Interviewer: How does a nanobody grip a site where an exposed strand edge, carrying acidic side chains, runs beside a greasy helix? That is the problem posed by this adaptor protein from Eubacteriales.

The target sequence is: MTIQPIGSASVALYITPADLKEHGLTPAGLTLERALAITQTAFHEAGITLEGSIEIEAYPDACGVLVFAHVRAPERAWFSFDELEPVVAAARDLPPPRPDAALLWWEDRWWLSLGAGEEQAIARLSEFGRCETARPHLEARLAEHGRPVWDQDALTALLSYFPV

The starting nanobody is: QVQLVESGGGLVQPGGSLRLSCAASGRAASIFSKMEAAWFRQAPGQGLEAVATISPSGGSTYYADSVKGRFTISRDNSKNTLYLQMNSLRAEDTAVYYCAALYRGDPITLYWGQGTLVTVSS

The two are predicted to dock like this:
């Protein structure tokens, strides 16, 4: 089969009838387990880490199957802190306009999230707290067990209580 | 954007019970009732094991022999949620549990969640 990386978290695969036969795949034999196994192999060969949720789309045609596979990286970057003071310090360090952020409390730690596209803020936050974005299953655990403090605009809210 | 999110994992003693939930959102929610769904698990250092599957309507289920009689898969299509009721838990049930769903439409679409950890320990 042909495997093409199309981004840092995505691959395209073209699966021929010969490839289907080689892997023992038939239309009746395709299962969730087999589909995931093929995807894991493709990501491994493309050098993409398989962390987070996976979405796979398959488009059969006359000559084979075109498959797009995405690891859905969290849309949020996450940081954890032992104390609140470093979060306030980070908020003061960031120039306005400050990115939209959320703040939670869980397991005796402060947890801050912001959009994963906020590259400058993420780089600066790495000097103040621990980057946890790549930690497996983090978002699910925080959604289940975390106690939200602010769901949005947390950096601005912090500075209203701790002015620059 | 994450389409399936597992929850309900945690630490439990042998013989105890847990209920796992898997909430669908986005596209997965809009087609949830049309998808075959399943729970898989992966113990430390082990391969992926299919635990239970359920048809789109909920009318047909399958269980691995290792969990038969102790685990019950179910779904609520009005809430776009898949469940796994786990009773009489044993140490060997310790694993990360994953929710998965397959849509056999156009395109064929597979969703796989990030997992929830279940630890069974005294």
């Amino acid at each position: 089969m042909t495997i093409q990386p199309i981004g840092s978290a995505s691959v395209a695969l073209y699966i021929t009838p010969a490839d289907l036969k080689e892997h023992g795949l038939t239309p009746a034999g395709l299962t969730l387990e087999r589909a995931l196994a093929i995807t894991q192999t493709a990501f491994h060969e493309a050098g993409i880490t398989l962390e987070g949720s996976i979405e796979i789309e398959a488009y059969p045609d006359a000559c084979g199957v075109l498959v797009f596979a995405h690891v859905r990286a969290p849309e949020r970057a996450w940081f954890s802190f032992d104390e609140l003071e470093p979060v306030v310090a980070a908020a003061r360090d960031l120039p306005p306009p400050r990115p939209d952020a959320a703040l939670l409390w869980w397991e005796d730690r402060w947890w801050l999230s912001l959009g994963a596209g906020e590259e400058q803020a993420i780089a600066r936050l790495s000097e103040f707290g621990r980057c946890e974005t790549a930690r497996p299953h983090l978002e699910a655990r925080l959604a289940e067990h975390g106690r939200p403090v602010w769901d949005q605009d947390a950096l601005t809210a912090l500075l209203s209580y701790f002015p620059v | 954007q994450v389409q399936l999110v597992e929850s309900g994992g945690g630490l439990v003693q042998p013989g105890g019970s847990l209920r796992l939930s898997c909430a669908a959102s986005g596209r997965a929610a809009s087609i949830f009732s049309k998808m075959e769904a399943a729970w898989f698990r992966q113990a430390p250092g082990q391969g992926l094991e299919a635990v239970a599957t359920i048809s789109p309507s909920g009318g047909s289920t399958y269980y691995a022999d290792s969990v038969k009689g102790r685990f019950t898969i179910s779904r609520d299509n009005s809430k776009n949620t898949l469940y796994l009721q786990m009773n009489s838990l044993r140490a060997e049930d310790t694993a990360v549990y994953y929710c998965a769903a397959l849509y056999r439409g156009d395109p064929i679409t597979l969703y796989w969640g990030q997992g929830t950890l279940v630890t069974v320990s005294s």

Designer: Every structure and binding effect here is a computer prediction, with nothing measured. In the starting model, binder I108, L110 and W112 form backbone hydrogen bonds with target A58, I56 and I54, laying CDR3 and the adjoining framework along the strand. Several binder side chains gather around L32 on the target helix.

Interviewer: Is D to Y at position 106, with T to R at position 109, a favourable change?

Designer: Yes, it is predicted to be favourable. In CDR3, D106 has no lasting contact, whereas Y106 rests against target Y59 and P60. Binder T109 only grazes the strand, while R109 forms a salt bridge with target E57. Aromatic packing and charge pairing may both help, but their shares cannot be separated. This mutant becomes the incumbent.

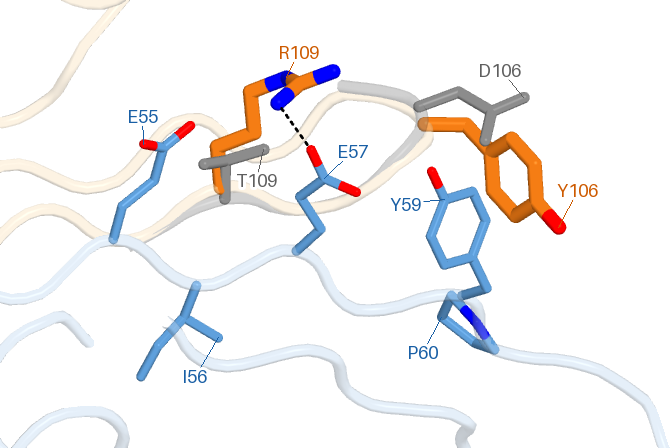
D to Y at position 106 and T to R at position 109, with old side chains gray, new ones orange, and target E55, I56, E57, Y59 and P60 blue. In every panel, a dashed line is a polar contact in that particular model; only those that persist from model to model count as bonds in the text.

Interviewer: What's the binding outcome of L to F at position 110?

Designer: No meaningful shift is predicted. This CDR3 leucine lies against target A35, L36 and I56, between helix and strand. Phenylalanine keeps those contacts and the backbone bond, and also reaches target L32, without evident benefit. The incumbent stays.

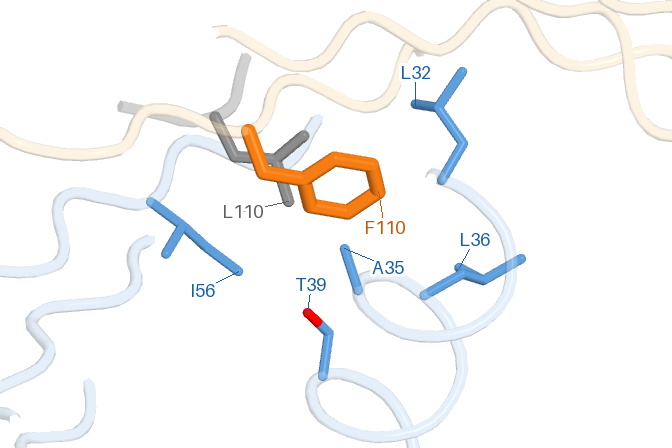
L to F at position 110, with target L32, A35, L36, T39 and I56.

Interviewer: How does P to K at position 107 affect recognition of the target?

Designer: Predicted recognition suffers badly. The CDR3 proline sits against target Y59, and with lysine the binder cannot be placed reliably. Proline restricts the backbone, so it may hold the loop in shape for strand pairing.

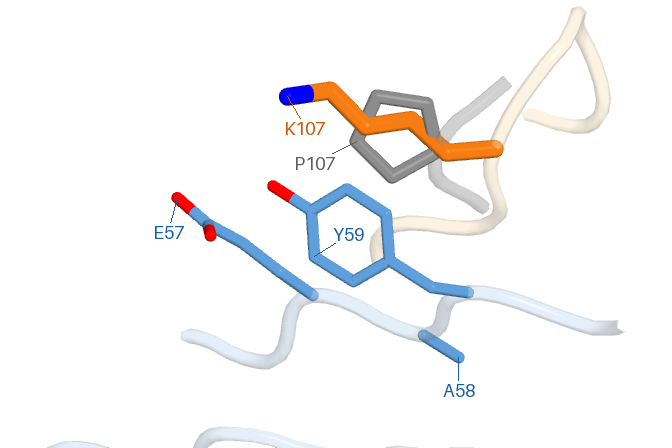
P to K at position 107, laid onto the incumbent's pose, with target E57, A58 and Y59.

Interviewer: Would A to M at position 37, with Y to T at position 111, be a step backward?

Designer: Yes, modelled binding worsens. Position 37 in CDR1 only brushes target L32 with either residue. In CDR3, Y111 lies against target E55, while threonine instead hydrogen-bonds to the backbone of target I54. The pose shifts, bringing binder P107 against target E57 but losing framework contacts with target A134 and P74. Losing the ring may matter, though this pair cannot establish that.

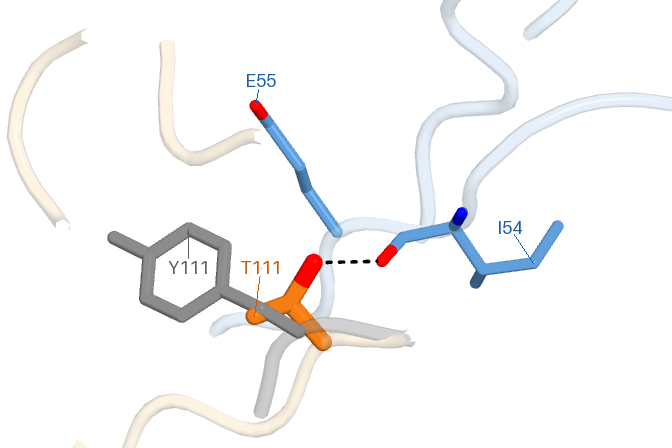
Y to T at position 111, with the old binder laid onto the new pose beside target I54 and E55.

Interviewer: What is the net effect of P to W at position 107?

Designer: A large net loss in predicted binding. Tryptophan might seem a good partner for target Y59, which the proline touches, but no dependable pose emerges. A larger surface apparently cannot replace proline's shape.

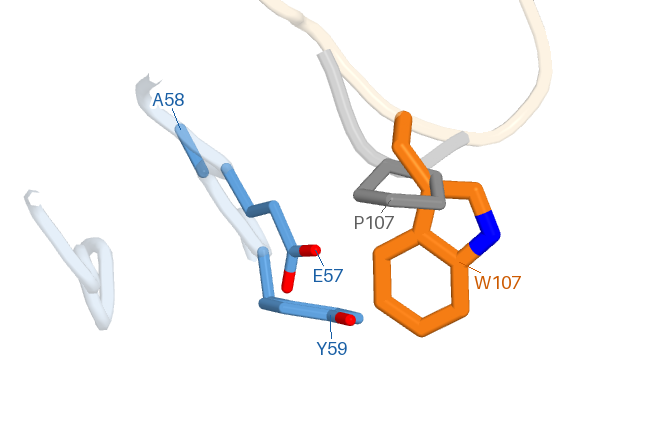
P to W at position 107, laid onto the incumbent's pose, with target E57, A58 and Y59.

Interviewer: Up, down or flat: how does L to K at position 110 affect binding?

Designer: Sharply down, in the prediction. Leucine nestles among target A35, L36 and I56, while the lysine mutant has no convincing placement. Burying a charge among those nonpolar side chains is probably too costly.

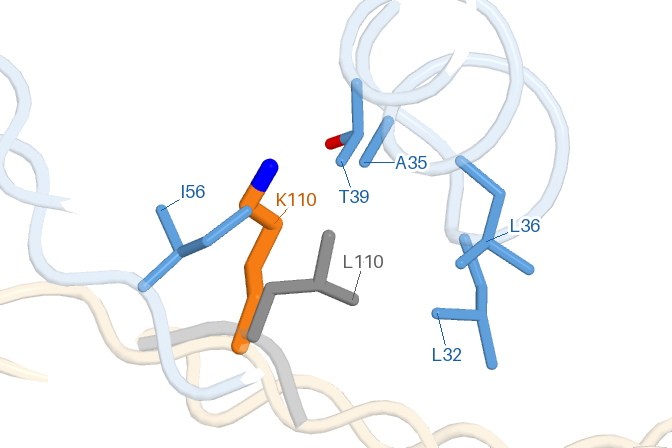
L to K at position 110, laid onto the incumbent's pose, with target L32, A35, L36, T39 and I56.

Interviewer: Is A to M at position 38, with L to M at position 102, favourable?

Designer: It is predicted to be neutral. Both original residues touch target L32. M38 in CDR1 adds target E33 and L36, and M102 in CDR3 adds target T31. However, the pose moves and binder F40 loses target L32 and E33, so the gains and losses may cancel. Neither substitution is kept.

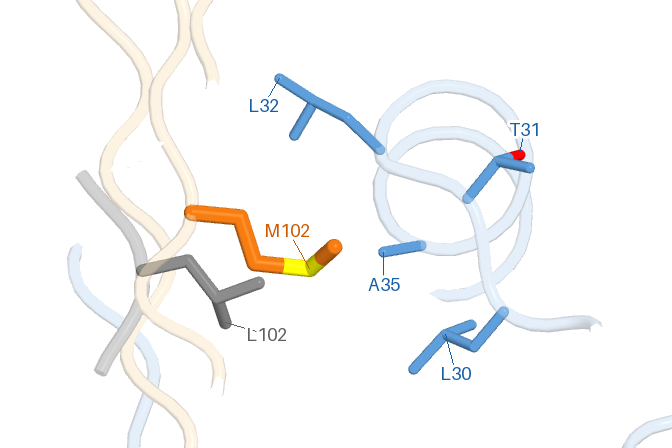
L to M at position 102, with target L30, T31, L32 and A35.

Interviewer: What's the outcome of E to W at position 36?

Designer: A large reduction in expected binding. In the incumbent, this CDR1 glutamate touches target L32. Tryptophan may crowd that spot, but without a trustworthy pose the cause remains uncertain.

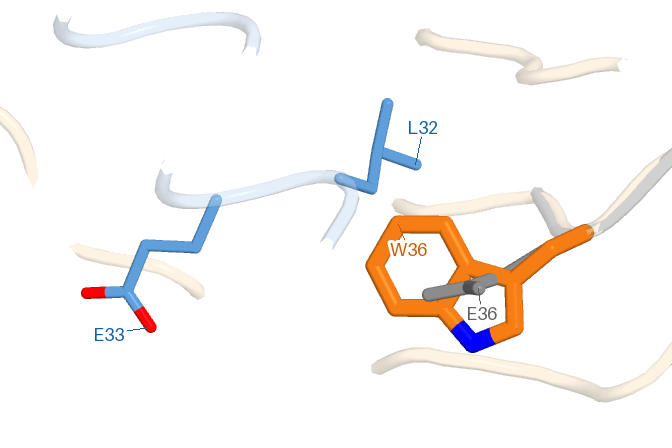
E to W at position 36, laid onto the incumbent's pose, with target L32 and E33.

Interviewer: What does S to G at position 60 do to recognition?

Designer: Predicted recognition looks essentially the same. Neither residue makes a steady target contact from this CDR2 position, which probably explains the indifference. Serine stays.

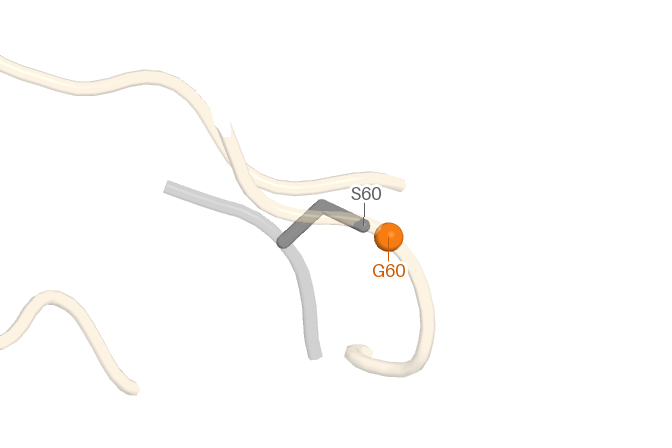
S to G at position 60, with no target residue near enough to draw.

Interviewer: Would P to A at position 107, with I to V at position 108, be a step backward?

Designer: Yes, computed binding worsens greatly. Binder P107 meets target Y59 and I108 pairs with the backbone of target A58, but the mutant finds no clear binding arrangement. Valine can in principle make the same backbone bond, so I suspect the missing proline, although the two substitutions come together.

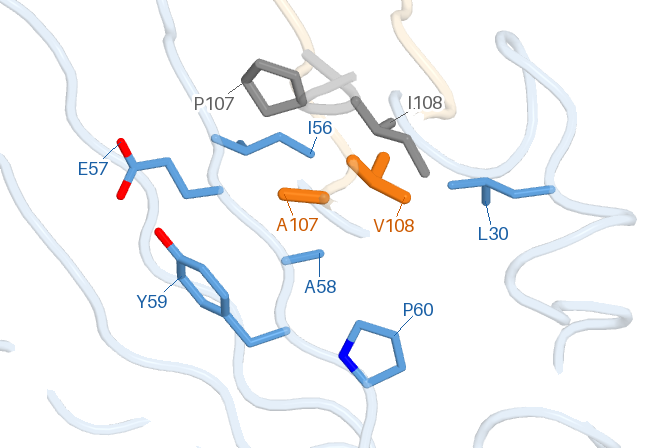
P to A at position 107 and I to V at position 108, with target L30, I56, E57, A58, Y59 and P60.

Interviewer: What is the net effect of Y to R at position 111?

Designer: A net loss in modelled binding. Arginine still touches target E55 and adds a hydrogen bond to the backbone of target I56, but forms no salt bridge. The binder shifts, gaining contacts with target E57 and H137 while losing those with A134 and P74. The threonine mutant loses the same ones, suggesting that tyrosine helps set the binder's orientation.

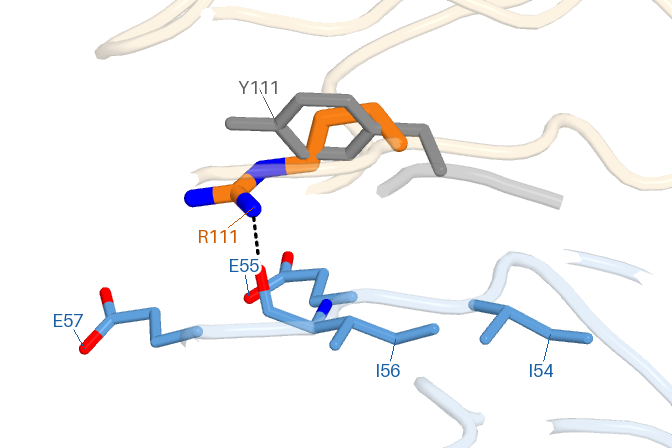
Y to R at position 111, with target I54, E55, I56 and E57.

Interviewer: Up, down or flat for L to D at position 102?

Designer: Up, by prediction. Aspartate touches target L32 just as leucine does, so the local contact does not explain it. The pose shifts: binder R104 gains a hydrogen bond to the backbone of target A28, and binder W112 reaches L32, while packing against target A134, A35 and I54 is lost. The benefit may come from this resettling. D102 joins Y106 and R109 in the incumbent.

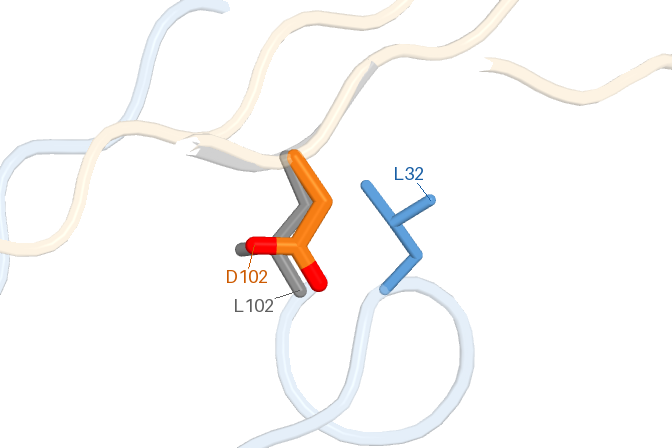
L to D at position 102, with the old binder laid onto the new pose beside target L32.

Interviewer: Is P to Y at position 107 favourable?

Designer: No, it is predicted to be strongly unfavourable. Proline's contact with target Y59 gives way to a complex too uncertain to interpret. That again fits a need for proline's compact, constrained ring.

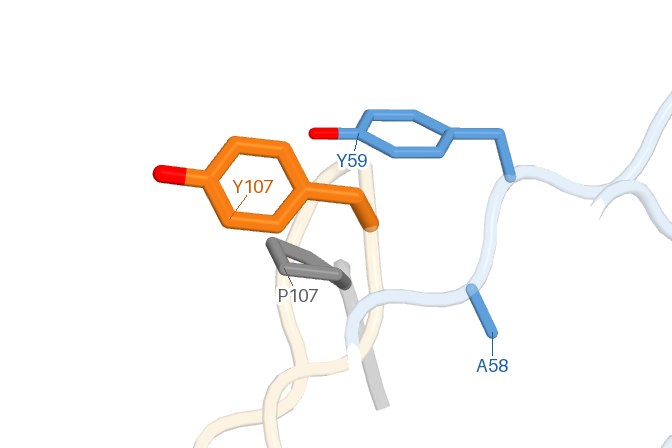
P to Y at position 107, with target A58 and Y59.

Interviewer: What's the outcome of R to L at position 104, with L to W at position 110?

Designer: A large reduction in computed binding, with no reliable pose. Leucine cannot reproduce the hydrogen bonds from CDR3's R104 side chain to the backbone of target A28 and L30. Tryptophan may also be too bulky where binder L110 meets target L32 and I56. Either or both could be responsible.

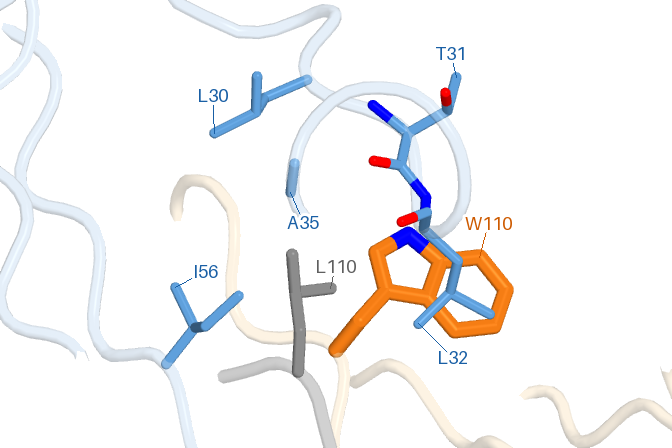
L to W at position 110, laid onto the incumbent's pose, with target L30, T31, L32, A35 and I56.

Interviewer: How does L to F at position 110 affect recognition in the present incumbent?

Designer: Predicted recognition improves. Leucine here reaches target L32 and I56, and phenylalanine adds L30, T31 and A35 while keeping the backbone bond. Packing against target E57 also passes from binder R109 to P107. The same substitution is neutral without D102, so the shifted pose seemingly offers space that the ring can fill. F110 is carried forward.

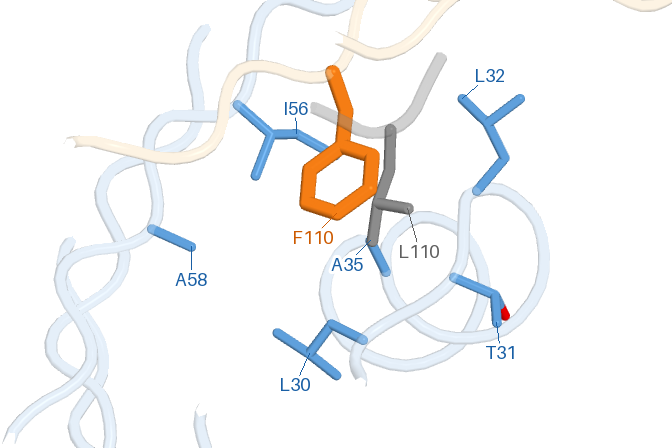
L to F at position 110, with target L30, T31, L32, A35, I56 and A58.

Interviewer: Would Y to D at position 106, with F to L at position 110, be a step backward?

Designer: Yes, expected binding worsens. Aspartate gives up target Y59 and P60, leucine gives up target L30, T31 and A35, and binder P107 leaves target E57. Restoring leucine undoes the preceding gain, so the tyrosine's own contribution remains unclear.

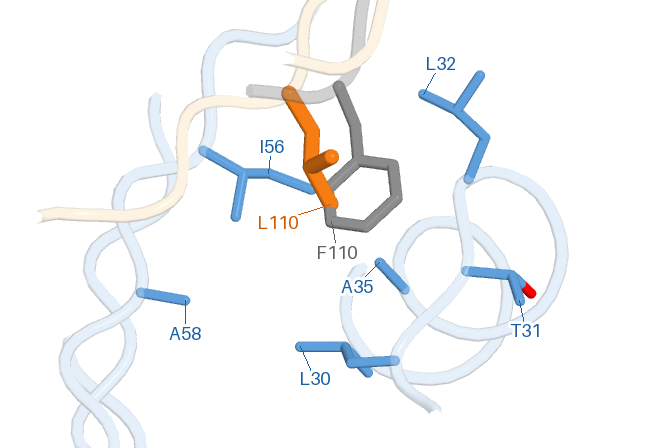
F to L at position 110, with target L30, T31, L32, A35, I56 and A58.

Interviewer: Which design is best overall?

Designer: The incumbent carrying D102, Y106, R109 and F110. It is predicted to bind far better than the start, and its interface is modelled with confidence.

Its sequence is: QVQLVESGGGLVQPGGSLRLSCAASGRAASIFSKMEAAWFRQAPGQGLEAVATISPSGGSTYYADSVKGRFTISRDNSKNTLYLQMNSLRAEDTAVYYCAADYRGYPIRFYWGQGTLVTVSS

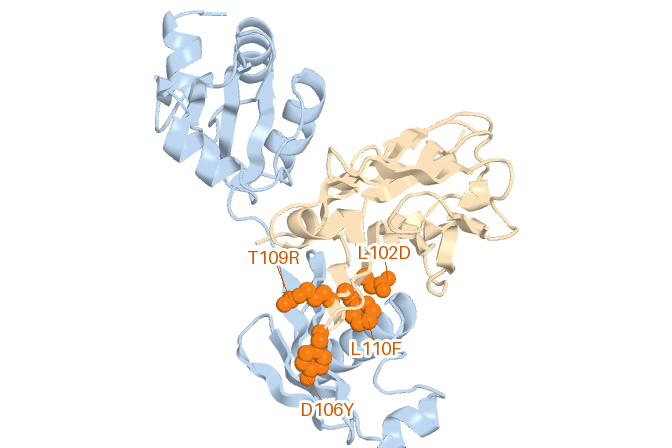
The final complex, with the target pale blue, the binder pale orange, and side chains that differ from the start as orange spheres.

Interviewer: What does this target want from a binder?

Designer: The predictions favour backbone pairing with the target strand through binder positions 108, 110 and 112, with nonpolar cover for the helix from F40, F110 and W112. Phenylalanine beats leucine at 110 only alongside D102, so a neutral substitution can deserve another look once the pose moves.

Along the strand, they favour proline at binder position 107, tyrosine at 111, and the combination of Y106 against target Y59 and P60 with R109 opposite target E57. Binder R104 supplies hydrogen bonds to the target loop, though its value is not isolated. They disfavour replacing P107, putting lysine at binder position 110 or tryptophan at 36, and combining L104 with W110.